User: The target is cytochrome C2 from Pseudomonadota: MSIQRIQPNSRLSRALVYDGRVYVTGQVARNRVQDVFAQTTEVLGLIDELLEESGSDKNHILFAQIWLRNIEADFAQMNAAWEAWIEDGHVPARATVEAKLAAPDILVEIAVTAATVKE

The starting binder is an antibody Fv: VH: QVQLVQSGAEVKKPGSSVKVSCKASGGTFGSRRINWVRQAPGQGLEWMGGILLNSGTANYAQKFQGRVTITADKSTSTAYMELSSLRSEDTAVYYCARRLPQISKDGKRTMVWGQGTTVTVSS VL: QSVLTQPPSASGTPGQRVTISCSGSSSLMLSGYINWYQQLPGTAPKLLIYDDDKRPSGVPDRFSGSKSGTSASLAISGLQSEDEADYYCAAWDLALGVWVFGGGIKLTVL

Structure prediction before any mutation:
């Protein structure tokens, strides 16, 4: 078995594929003047791109870890973006917690593990 | 090197359908998405839709929703684009394109284009 | 519907520097990356700039890309007659999951 590395740089790979599983590095928004709804929407789009590049899609996500900078203030709006993105019948396992993220303008970070689409 | 080879030119009558093939060759890991883009004479590039070869999941530009069907055959690494109810305005060169994944830190996020398939719709 | 806007034409003389612009919505321009394509008549588009400002191997360093706010630019220095072509900006709309192409700009070299 070999590890496929997607968009590697000197610090990390943005995704890995190994043994039918995809591991997506925690994604944060590039446009950080946006509110948490819009930051979450962007992050989920980045995850879509990485999953597709890795031979998967959002309907094959197994687990999603969500970090919010301010969970009390932002949980509802993050979930609004999440629920708009998730398709019926394909809801993954998920954990959402508060964390001091890498910069104060990062409101949300999401990492996922997914299964590859078998063919 | 990744290559995309398309089926040959076609001449079609209004009201008929056309199905263009796009065979991917050349060994790389990563993205398996094939995009379809067309260009009418003297006009710009227009994205029509795309498909993941692995899953067969397709998405379409709103303008073409209902008239275009994009399918894939993973066993032959071939994508197909079928456009129905052809009109003279559908006369164009139809391209397939595949975005290559970045699998090294010095790699690039790029698209490889097929040679194009000319579809002419005339009575 | 997401749109990338380019002027319809530009011109320059050999040796001149020209700049070609591309603009779009904040979601398209700030959240995504801009690619630039060169298209000679009768040929498929060729990638010129990717990820806003990166040049693939084989593209001369007189081609450069930049992005500021909701505007992206392709600059061509030392203009040559072979640079006469159509130039397109393109982006992946992360929110809608679609590719967006600018309308293209015809560059004439006089």
């Amino acid at each position: 078995m070999s590890i496929q590395r997607i968009q590697p740089n000197s610090r990390l790979s943005r995704a890995l594929v190994y043994d039918g599983r995809v591991y997506v590095t925690g994604q944060v928004a590039r446009n950080r003047v946006q509110d948490v709804f819009a930051q979450t929407t962007e992050v989920l789009g980045l995850i879509d791109e990485l999953l597709e590049e890795s031979g998967s899609d959002k309907n094959h996500i197994l687990f999603a870890q969500i970090w919010l900078r301010n969970i009390e203030a932002d949980f509802a709006q993050m979930n609004a973006a999440w629920e708009a993105w998730i398709e019926d019948g394909h809801v993954p396992a998920r954990a959402t917690v508060e964390a001091k993220l890498a910069a104060p303008d990062i409101l949300v970070e999401i990492a996922v593990t997914a299964a590859t689409v078998k063919e | 090197q990744v290559q995309l080879v398309q089926s040959g030119a076609e001449v079609k009558k209004p009201g008929s359908s056309v199905k263009v093939s796009c065979k991917a060759s050349g060994g790389t890991f990563g993205s398996r998405r094939i995009n379809w883009v067309r260009q009418a004479p003297g006009q710009g590039l227009e994205w029509m839709g795309g498909i993941l070869l692995n899953s067969g999941t397709a998405n379409y530009a709103q303008k073409f929703q209902g008239r275009v069907t994009i399918t894939a055959d993973k066993s032959t690494s071939t994508a197909y684009m079928e456009l129905s109810s052809l009109r003279s305005e559908d006369t164009a060169v139809y391209y397939c394109a595949r975005r290559l994944p970045q699998i090294s830190k010095d790699g690039k996020r790029t698209m490889v284009w097929g040679q194009g398939t000319t579809v002419t719709v005339s009575s | 519907q997401s749109v990338l806007t380019q002027p319809p034409s530009a011109s320059g003389t050999p040796g001149q520097r020209v700049t070609i612009s591309c603009s779009g919505s904040s979601s398209l321009m700030l959240s995504g990356y801009i690619n630039w394509y060169q298209q000679l008549p009768g040929t498929a588009p060729k990638l010129l700039i990717y990820d806003d400002d990166k040049r693939p191997s084989g593209v001369p360093d007189r081609f450069s890309g930049s992005k500021s706010g909701t505007s992206a630019s392709l600059a061509i220095s030392g203009l040559q007659s072979e640079d006469e072509a159509d130039y397109y900006c393109a982006a992946w709309d992360l929110a809608l999951g679609v590719w967006v192409f600018g309308g293209g700009i015809k560059l004439t070299v006089l």

Where do they meet?

Advisor: The modelled site centers on an acidic target helix bearing Glu42, Glu49, Glu52 and Glu53, flanked by loops around Gln7, Arg30 and Val117. Numbering runs sequentially along each chain, without an antibody scheme. All structures and outcomes here are predictions, with no measurements behind them.

User: What does heavy R33T do in the first round?

Advisor: Heavy Arg33, in CDR-H1, forms a salt bridge with target Glu52. Computed binding goes down sharply with the swap, so the start remains the incumbent, the best design so far. No reliable pose emerges, plausibly because short, neutral threonine cannot replace the charge pairing.

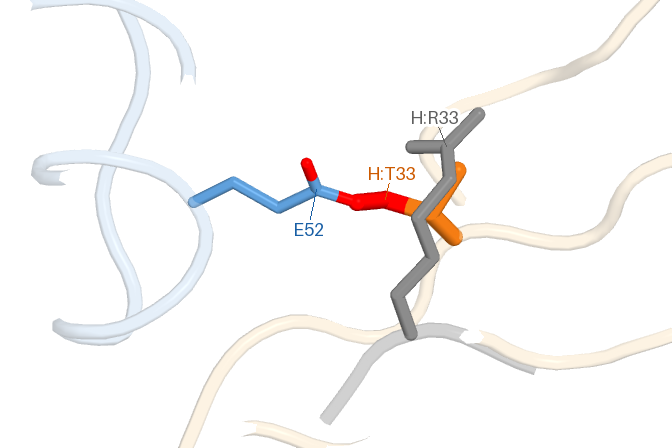
Heavy R33T beside target Glu52, with the old side chain gray, the new one orange and target residues blue. Here and below, any dashes link polar atoms that lie close in one sampled model; the text counts only contacts that most of the models share.

User: How about heavy R33N with heavy R99K?

Advisor: Heavy Arg33 pairs with target Glu52, and heavy Arg99, in CDR-H3, with target Glu49. The calculation strongly disfavors the combination and cannot place it confidently. Asparagine drops a charge and lysine alters one's reach, so either could be responsible.

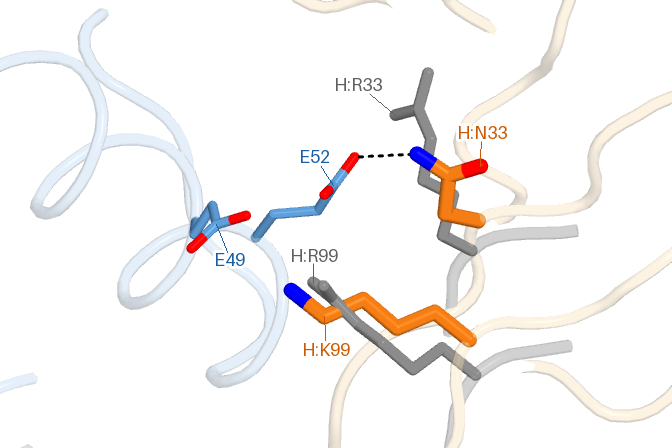
Heavy R33N and R99K with target Glu49 and Glu52.

User: And heavy L52N with heavy S104E?

Advisor: Heavy Leu52, in CDR-H2, rests against target Glu52, while heavy Ser104, in CDR-H3, grazes target Pro8. Predicted affinity rises, and both swaps enter the incumbent.

Heavy Asn52 keeps the packing and adds a hydrogen bond to target Glu52; heavy Glu104 still only grazes the proline. Nearby, heavy Lys105 gains contact with target Ser10, and heavy Asp106 meets target Asn9 and bonds backbone to backbone with target Pro8. An amide may suit the acidic surface better than leucine, but the swaps' contributions cannot be separated.

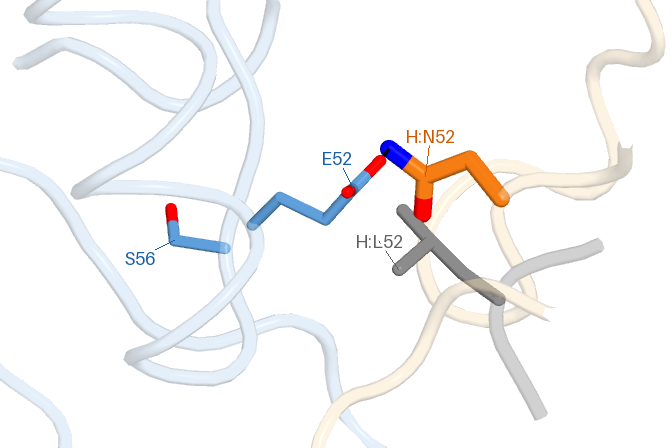
Heavy L52N with target Glu52 and Ser56.

User: What about light D52N with light L94D?

Advisor: Light Asp52, in CDR-L2, makes a salt bridge to target Arg30, and light Leu94, in CDR-L3, covers target Gly45 and Leu46. This variant is far inferior to the incumbent by the score, and its pose is uncertain. Losing the bridge could hurt, as could pressing a carboxylate onto a nonpolar patch among glutamates.

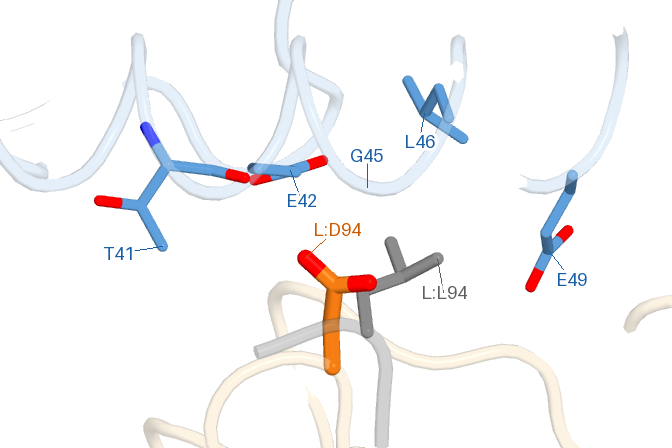
Light L94D, overlaid on the earlier pose, with target Glu42, Gly45, Leu46 and Glu49.

User: How does light S31E fare?

Advisor: Light Ser31, in CDR-L1, nestles against target Glu42 and hydrogen-bonds to it. Predicted affinity falls steeply. There is no dependable pose, but glutamate probably crowds the spot and repels its acidic neighbor.

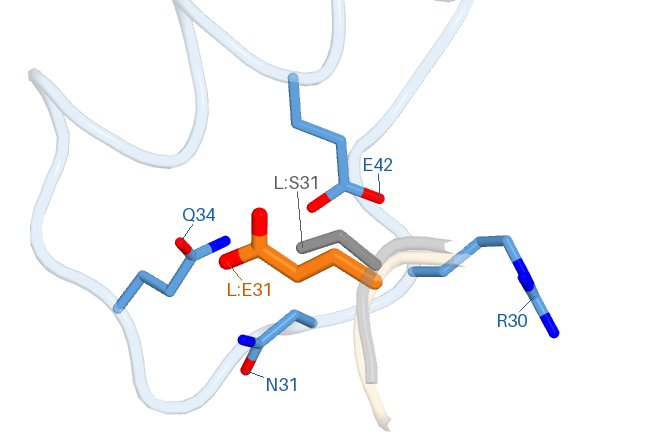
Light S31E, overlaid on the earlier pose, with target Arg30, Asn31, Gln34 and Glu42.

User: What comes of heavy R33L with heavy N54D?

Advisor: Heavy Arg33 lies along target Glu52 in a salt bridge, and heavy Asn54, in CDR-H2, touches target Val117. The pair is computed to be highly unfavorable, with no trustworthy placement. Leucine forfeits the bridge, and aspartate brings negative charge toward target Asp57 and Glu119; both may matter.

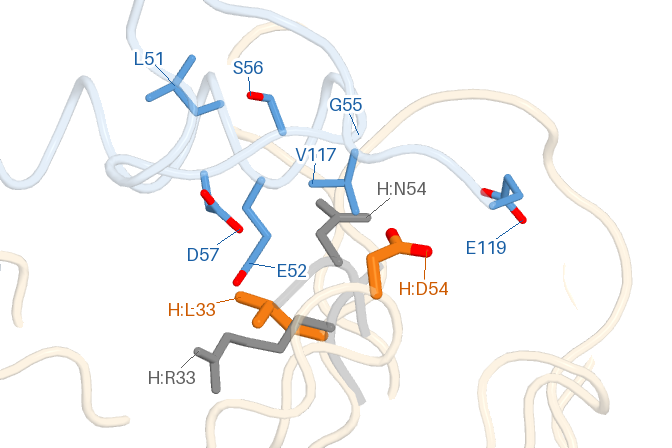
Heavy R33L and N54D, overlaid on the earlier pose, with target Glu52, Asp57, Val117 and Glu119.

User: And light S31K?

Advisor: This replaces the serine that hydrogen-bonds to target Glu42. Computed binding goes down a long way, and the pose is unresolved. Although lysine complements glutamate, both charges fare poorly here, suggesting that serine's small size and hydroxyl matter more.

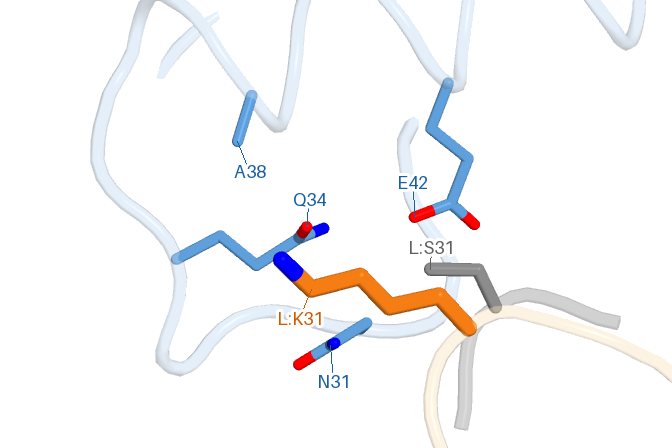
Light S31K, overlaid on the earlier pose, with target Asn31, Gln34, Ala38 and Glu42.

User: What about a round with heavy N54F and light G32N?

Advisor: Heavy Asn54 contacts target Val117, while the backbone of light Gly32, in CDR-L1, hydrogen-bonds to target Arg30. The pair is favored by the calculation and joins the incumbent.

Heavy Phe54 lies against target Val117 and Lys118. Light Asn32 only brushes target Arg30, but light Ser31 gains a hydrogen bond to target Asn31. Meanwhile, heavy Asn52 loses its bond and packing with target Glu52. The ring's broader nonpolar contact may outweigh the losses, though neither swap is tested alone.

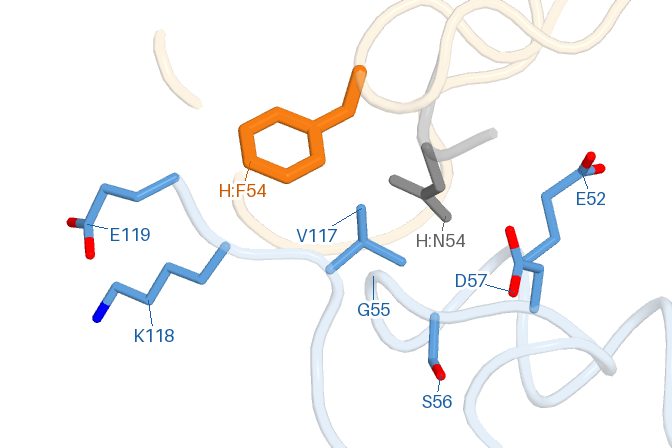
Heavy N54F with target Glu52, Val117, Lys118 and Glu119.

User: How do heavy R32D and heavy N52H do together?

Advisor: Heavy Arg32, in CDR-H1, and heavy Asn52 each just skim target Glu52. Predicted affinity falls greatly, and no convincing pose appears. Such faint contacts explain little, though reversing a charge beside the acidic helix could cause repulsion.

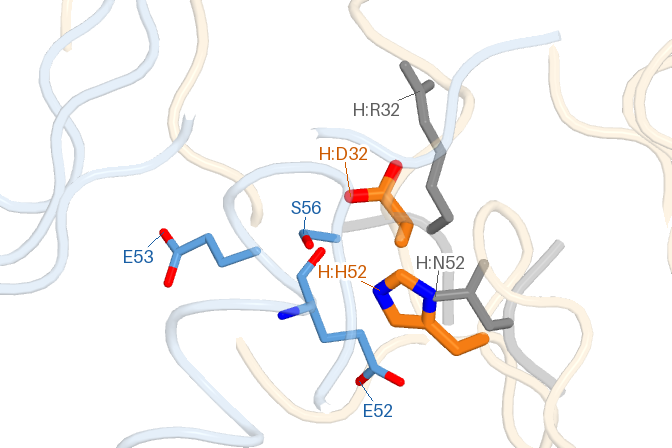
Heavy R32D and N52H, overlaid on the earlier pose, with target Glu52, Glu53 and Ser56.

User: And light S31Q with light Y33I?

Advisor: Light Ser31 now hydrogen-bonds to target Asn31, Gln34 and Glu42, and through its backbone to target Arg30. Light Tyr33, also in CDR-L1, leans on that arginine. By the score, the variant is much inferior, and its placement is unclear. A longer residue at light position 31 may again disrupt the bonding, though this round cannot apportion the loss.

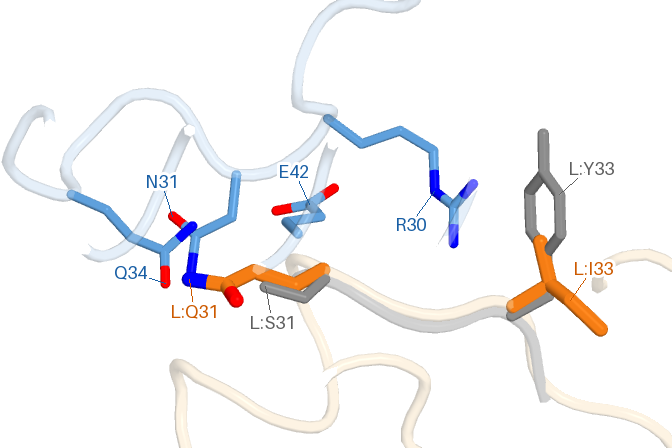
Light S31Q and Y33I, overlaid on the earlier pose, with target Arg30, Asn31, Gln34 and Glu42.

User: What does light L30H do?

Advisor: Light Leu30, in CDR-L1, sits against target Asn31. The swap is heavily disfavored by the calculation. Yet histidine keeps that contact, and heavy Ile103 gains one with target Gln7, so the contacts leave the drop unexplained.

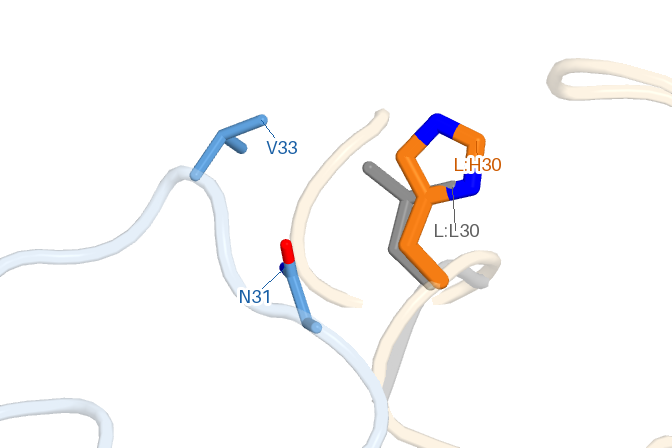
Light L30H with target Asn31 and Val33.

User: How about light W92K?

Advisor: Light Trp92, in CDR-L3, presses against target Glu49 and hydrogen-bonds to it. Computed binding goes up, making this the incumbent. Lysine retains the packing and forms a salt bridge to the same glutamate, so a full positive charge likely suits the acidic helix better than a neutral donor.

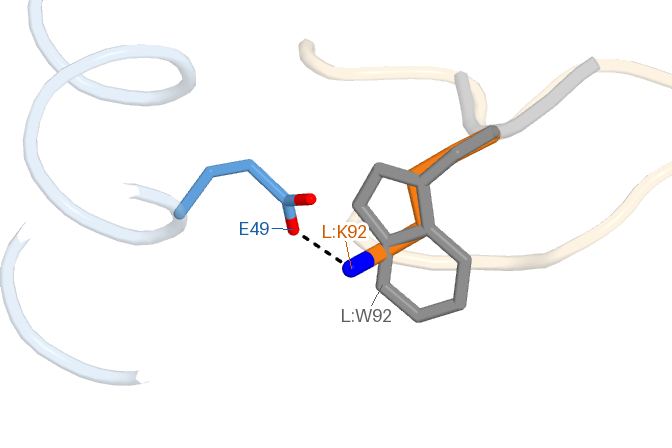
Light W92K with target Glu49.

User: And light Y33E?

Advisor: Light Tyr33 rests on target Arg30. Predicted affinity is essentially unchanged, and the incumbent stays. Glutamate keeps the contact and adds a salt bridge to that arginine, whose benefit may be offset by the cost of shedding water.

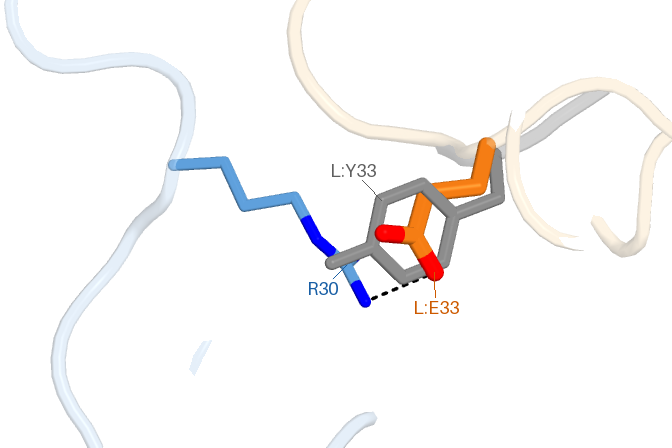
Light Y33E with target Arg30.

User: What about light Y33V?

Advisor: The same tyrosine against target Arg30 gives way to valine. Computed binding holds about level, so tyrosine is kept. Valine also touches the arginine, suggesting that modest packing suffices. That points to light S31Q as the likelier liability in its pairing with light Y33I.

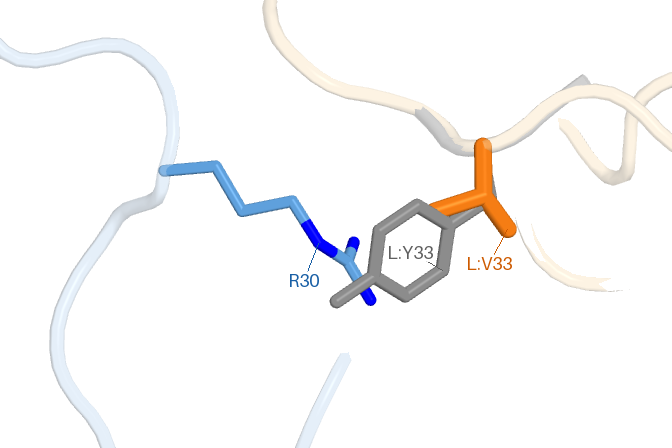
Light Y33V with target Arg30.

User: Which design stands highest overall?

Advisor: It carries heavy L52N, N54F and S104E with light G32N and W92K, is far superior to the start by the score, and has a confidently modelled interface.

Its sequence is: VH: QVQLVQSGAEVKKPGSSVKVSCKASGGTFGSRRINWVRQAPGQGLEWMGGINLFSGTANYAQKFQGRVTITADKSTSTAYMELSSLRSEDTAVYYCARRLPQIEKDGKRTMVWGQGTTVTVSS VL: QSVLTQPPSASGTPGQRVTISCSGSSSLMLSNYINWYQQLPGTAPKLLIYDDDKRPSGVPDRFSGSKSGTSASLAISGLQSEDEADYYCAAKDLALGVWVFGGGIKLTVL

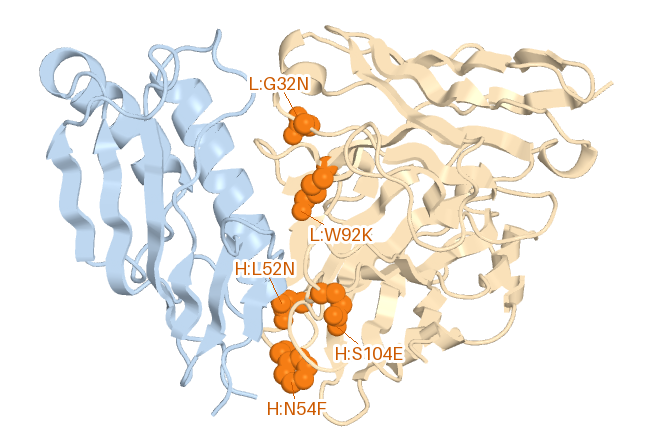
The final complex, with the target pale blue, the binder pale orange and side chains differing from the start as orange spheres.

User: What does this target want from a binder?

Advisor: The predictions favor long, positive side chains facing the acidic helix: heavy Arg33 at target Glu52, heavy Arg99 at target Glu49 and Glu53, and light Lys92 at target Glu49. Beside target Glu42, however, they favor small, hydrogen-bonding light Ser31.

Nonpolar packing surrounds these anchors, with light Leu94 over target Gly45 and Leu46, light Leu30 on target Asn31, and heavy Phe54, which ends up against target Glu119. Heavy Gln102 and Asp106 add backbone hydrogen bonds to target Gln7 and Pro8. Heavy Asn52, Phe54 and Glu104 and light Asn32 are supported only as paired swaps, while light position 33 accepts tyrosine, glutamate or valine.

The calculations argue against replacing heavy Arg33, enlarging light Ser31 or putting histidine at light position 30. More tentatively, since the evidence comes from pairs, they disfavor aspartate at heavy positions 32 and 54 and light position 94.